An arginine on a loop of the target, a TRAM domain-containing protein, marks the site studied here. It neighbours a glutamate, and a hydrophobic patch and further basic residues complete the surface. The binder is a nanobody, numbered sequentially rather than by an antibody scheme. All structures and binding effects come from computation, not experiment.

Target sequence: MSDPIEESIALTLTESVGEEITVVAMKSRKQSSLPYSRLPSGKIVLFEERDPFSYRIKPGDVVDCVIKIVKPSYIIVKPIRIRRR

Starting nanobody: QVQLQESGGGLVQPGGSLRLSCAASGDVDLILRVGWYRQSPGKQRELVATIYVSGSTEHVYSVKGRFTISRENAKNAWYLQMNSLKPEDTGVYYCHALDIFREESWGQGTQVTVSS

Each round makes substitutions in the nanobody and compares the variant with the incumbent, the best design so far.

## Round 1: T57W

T57, in CDR2, only grazes target R50. The predicted change in binding for T57W is negligible. Tryptophan also just brushes R50, so its large ring apparently finds little to engage. The starting design remains the incumbent.

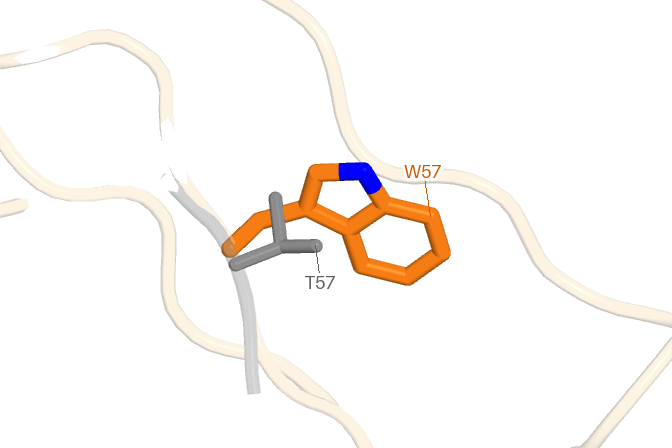
T57W, with no target residue near enough to draw; close-ups show old side chains in gray, new ones in orange and target residues in blue. Each close-up shows one of several predicted models, with close polar atoms joined by dashes; the text counts only contacts that most of the models share.

## Round 2: L30P and S54L

L30 in CDR1 lightly touches target S73, and S54 in CDR2 lightly touches target I69. Against the incumbent, predicted binding is far weaker. The variant cannot be placed reliably. Proline may distort CDR1 or leucine may crowd the interface, but their effects cannot be separated.

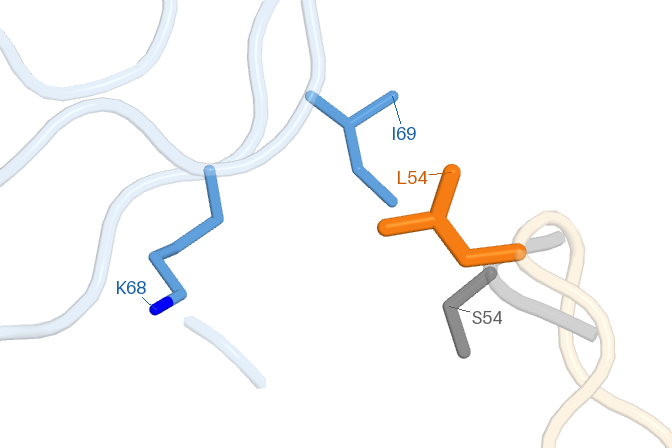
S54L beside target K68 and I69, with the variant laid onto the earlier pose.

## Round 3: E58Y

E58, in CDR2, lies against target R50 and forms a salt bridge with it. E58Y is expected to leave the nanobody binding about as tightly. Tyrosine scarcely reaches R50, but the backbone of binder T57 gains a hydrogen bond to it, perhaps offsetting the lost bridge. The substitution is not kept.

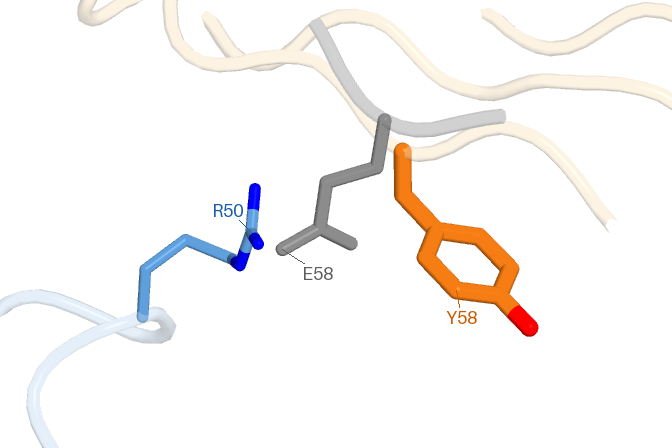
E58Y beside target R50.

## Round 4: S54D

S54 makes only glancing contact with target I69. Carrying S54D, the nanobody improves in predicted binding. Aspartate rests against I69 and forms a salt bridge with target R50, while binder E58 loses its bridge and packing there. Position 54 seems the better place for an acid facing this arginine. The variant becomes the incumbent.

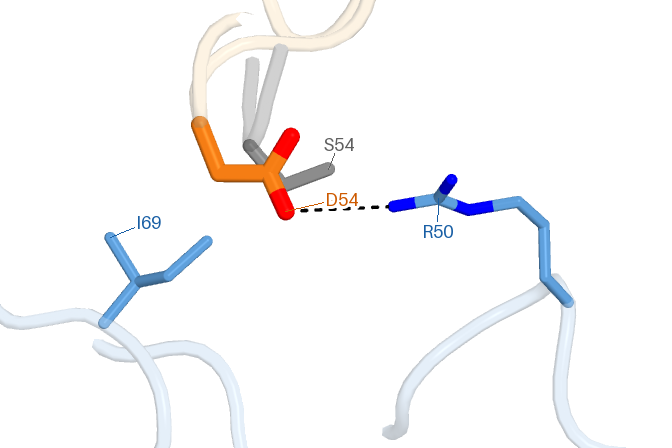
S54D with target R50 and I69.

## Round 5: S56A

S56, in CDR2, hydrogen-bonds to target R50. The computed change in binding for S56A is minimal. Alanine gives up that bond, binder Y52 gains packing against target E49, and binder D54 sits near the like-charged target E48. These changes may cancel, and the incumbent stands.

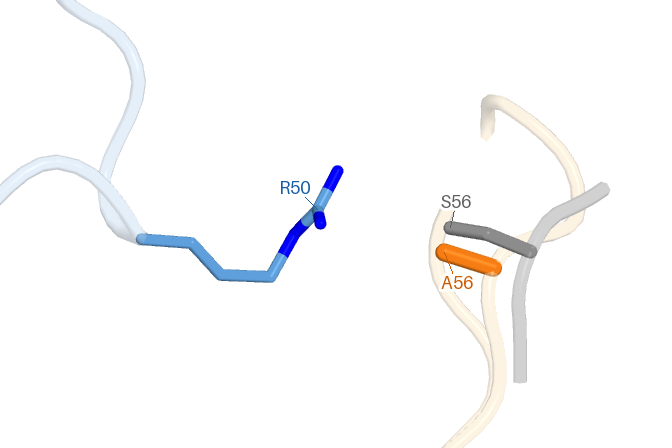
S56A beside target R50.

## Round 6: I100F

I100, in CDR3, nestles against target L46 and Y74. Relative to the incumbent, I100F is predicted to bind far more weakly. No dependable pose emerges. Phenylalanine is also hydrophobic, so its larger, rigid ring is the likely problem.

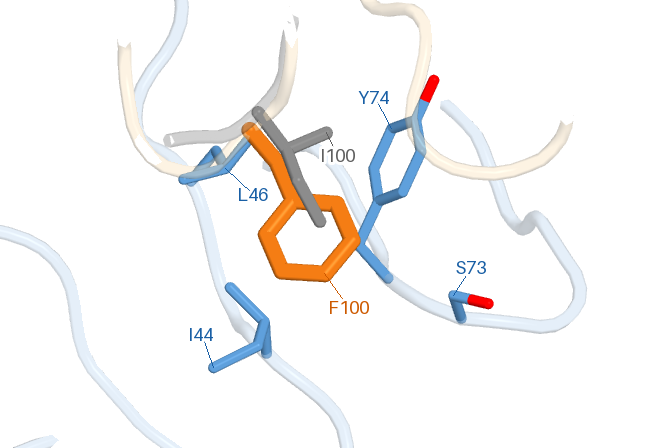
I100F among target I44, L46, S73 and Y74.

## Round 7: D54W

D54 pairs with target R50 and leans on target I69. D54W is expected to leave the nanobody binding much less tightly. The complex has no convincing arrangement. Since uncharged serine is tolerated here, tryptophan's bulk probably adds to the cost of losing the charge.

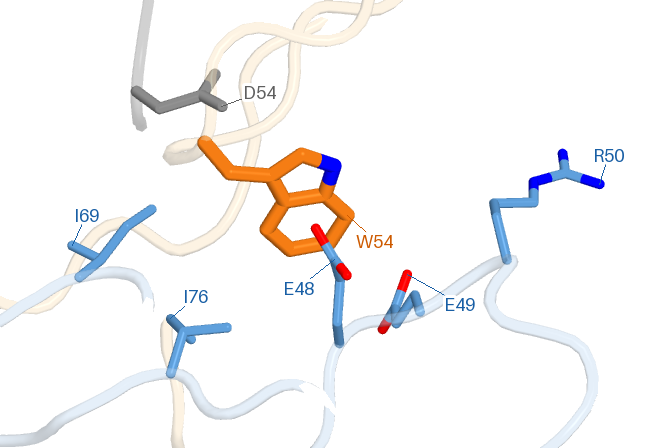
D54W amid target E48, E49, R50, I69 and I76.

## Round 8: R33T

R33, in CDR1, lies along target E49 and forms a salt bridge with it. Carrying R33T, the nanobody is impaired in predicted binding. Threonine keeps no stable contact with the target, presumably lacking both the reach and the charge to engage E49.

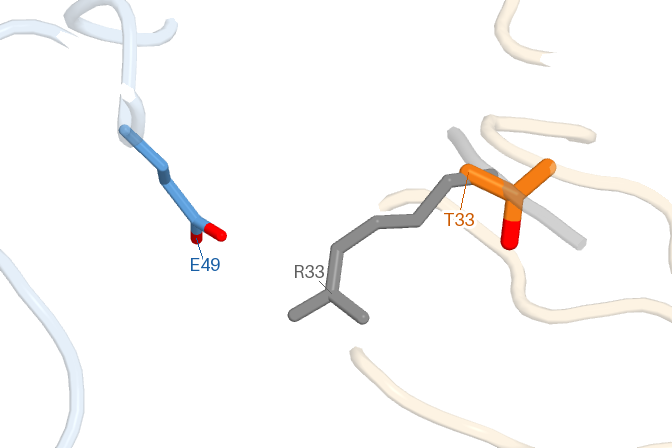
R33T opposite target E49.

## Round 9: Y52Q and I100V

Y52 in CDR2 rests on target R50, and I100 on target L46 and Y74. The predicted change for the pair is a decrease in binding. Valine retains both partners, glutamine only skims R50, and binder R71 comes near the like-charged target K71. Lost aromatic packing is a plausible cause, although neither substitution is isolated.

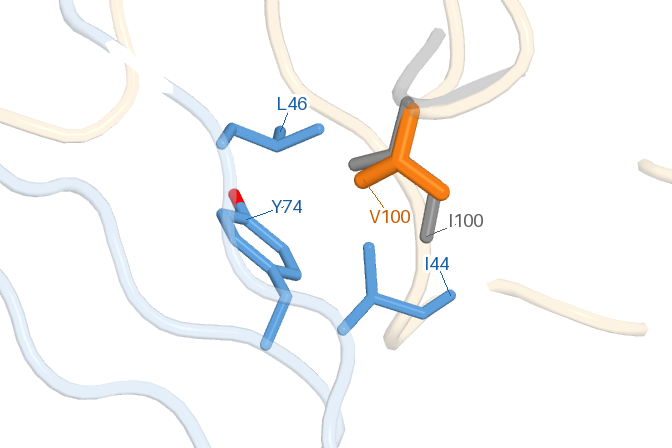
I100V with target I44, L46 and Y74.

## Round 10: R33E

R33 supplies a positive partner for target E49. Against the incumbent, R33E is far weaker in modelled binding. The variant finds no trustworthy pose. Charge reversal probably turns attraction into repulsion, which would explain a larger penalty than threonine's.

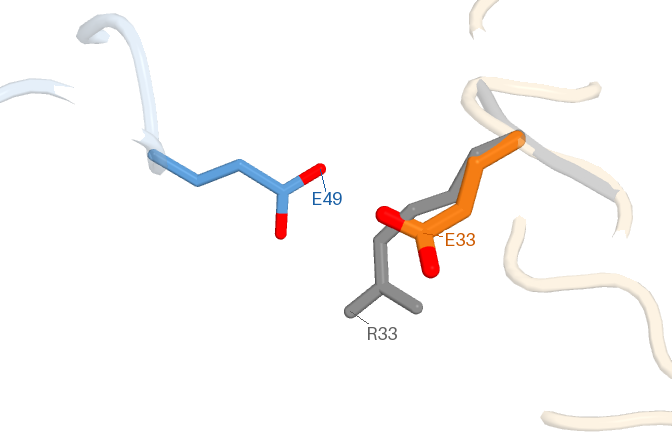
R33E opposite target E49, with the variant laid onto the earlier pose.

## Round 11: R33Y and I100F

R33 bridges to target E49, while I100 contacts target L46 and Y74. Together, the substitutions are expected to leave the nanobody binding far less tightly. Its placement is unresolved. I100F alone has the same effect, so little can be concluded about tyrosine at 33.

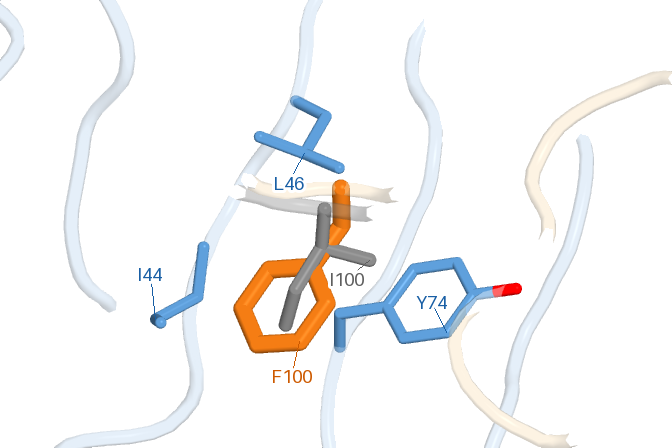
I100F beside target I44, L46 and Y74.

## Round 12: R33H and Y52Q

R33 and Y52 engage the adjacent target residues E49 and R50, respectively. Carrying both substitutions, the nanobody loses predicted binding strength. Histidine hydrogen-bonds to E49, glutamine lies against R50, and binder D29 gains contact with target P72. A mostly neutral histidine may replace the salt bridge poorly, but Y52Q could also contribute.

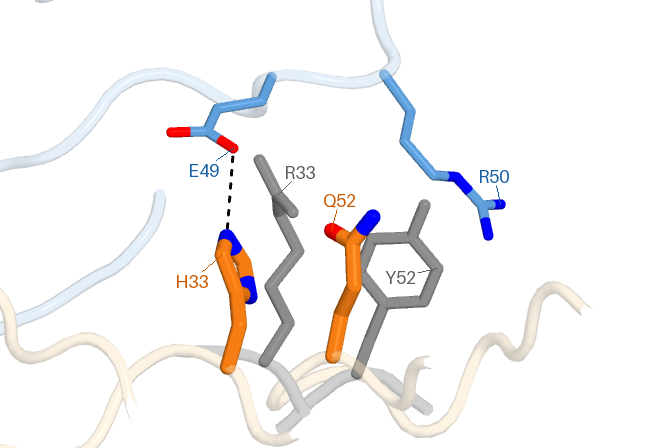
Y52Q and R33H with target E49 and R50.

## Round 13: I31F and D54A

The backbone of I31, in CDR1, hydrogen-bonds to target Y74, and D54 contacts target R50 and I69. The computed change is a large decrease in binding. No reliable complex results. Alanine cannot form the salt bridge and phenylalanine may shift CDR1, but the share of each is unknown.

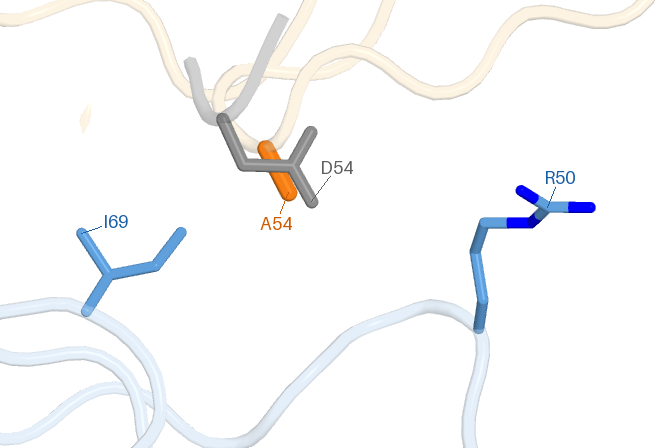
D54A with target R50 and I69.

## Round 14: E58N and E103D

E58 now barely reaches target R50, and E103 in CDR3 is similarly loose against target K30. Relative to the incumbent, predicted binding is stronger. D103 forms a salt bridge with K30, N58 has no persistent target contact, and binder R102 loses its backbone hydrogen bond to K30. The shorter acid may meet the lysine better, though neither substitution is tested alone. Both are carried forward.

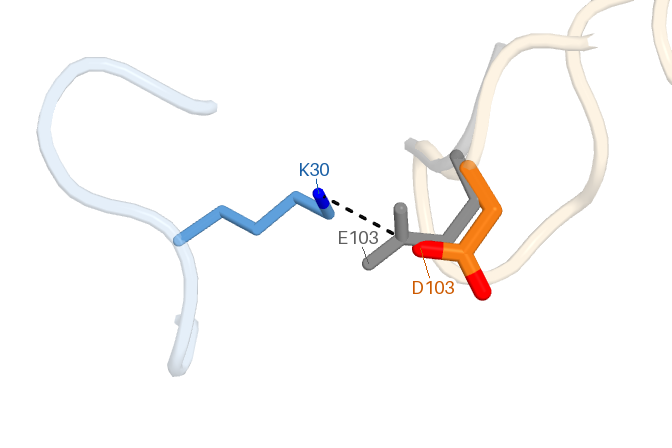
E103D beside target K30.

## Round 15: S56A

In the updated incumbent, S56 still hydrogen-bonds to target R50. S56A is expected to leave the nanobody binding more tightly. As in round 5, alanine only brushes R50 and binder Y52 gains packing on target E49. This time binder D54 makes no new approach to target E48, which may explain the difference. The variant becomes the incumbent.

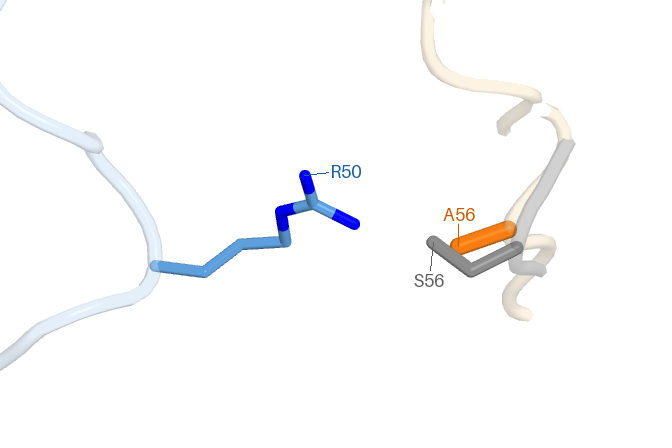
S56A next to target R50.

## Round 16: Y52F

Y52 now spans target E49 and R50. Carrying Y52F, the nanobody is impaired in predicted binding. Phenylalanine keeps both contacts, so they do not explain the loss. The hydroxyl may simply suit these charged surroundings.

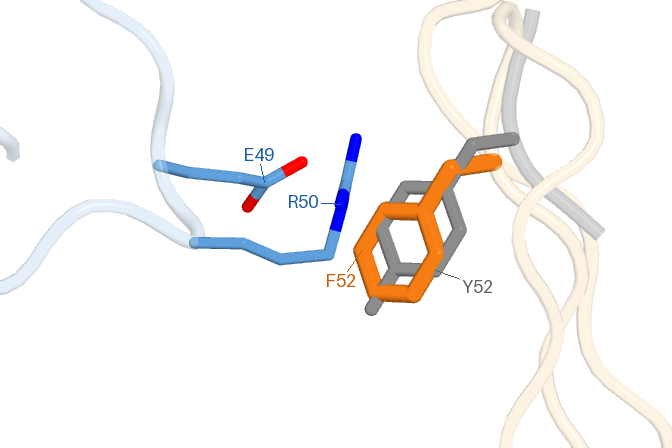
Y52F with target E49 and R50.

## Round 17: R33L

R33 retains its packing and salt bridge with target E49. The predicted change for R33L is a decrease in binding. Leucine makes no lasting target contact, and binder L32 loses target L46 and Y74. Binder Y52 trades packing on E49 for a hydrogen bond and reaches target I76, while binder V53 meets target K71. These gains apparently cannot make up for the losses.

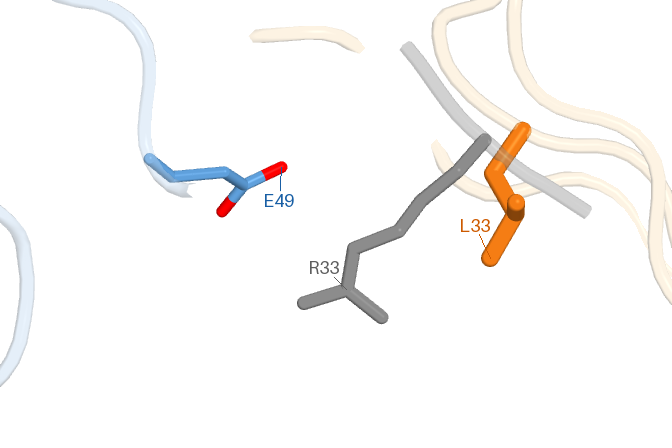
R33L opposite target E49.

## What the predictions favor

The best design is that of round 15, carrying S54D, S56A, E58N and E103D. It is predicted to bind far better than the starting nanobody, with moderate confidence in the modelled interface.

Final nanobody: QVQLQESGGGLVQPGGSLRLSCAASGDVDLILRVGWYRQSPGKQRELVATIYVDGATNHVYSVKGRFTISRENAKNAWYLQMNSLKPEDTGVYYCHALDIFRDESWGQGTQVTVSS

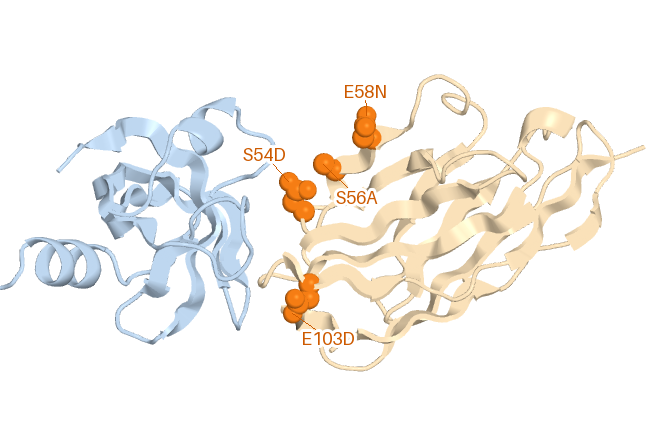
The final complex, with the target in pale blue, the binder in pale orange and side chains that differ from the start as orange spheres.

The predictions favor complementary charges around a closely fitted hydrophobic patch. Binder position 33 prefers arginine, long and positive, opposite target E49. Position 54 prefers a small acid that pairs with target R50 while touching I69. Binder D103 bridges to target R29 and K30, although its benefit is seen only together with E58N, and binder R102 also rests against K30.

Binder L32 and I100 cover target L46 and Y74, and binder F101 covers target I44. Of these positions only 100 is varied, and it favors a branched aliphatic side chain over phenylalanine. Tyrosine is preferred at 52, across target E49 and R50. Alanine at 56 helps only alongside N58 and D103, while aromatic rings at 57 or 58 add nothing evident.

The predictions argue against neutral and especially acidic residues at 33, removal of the hydroxyl at 52, and bulky rings at 54 or 100.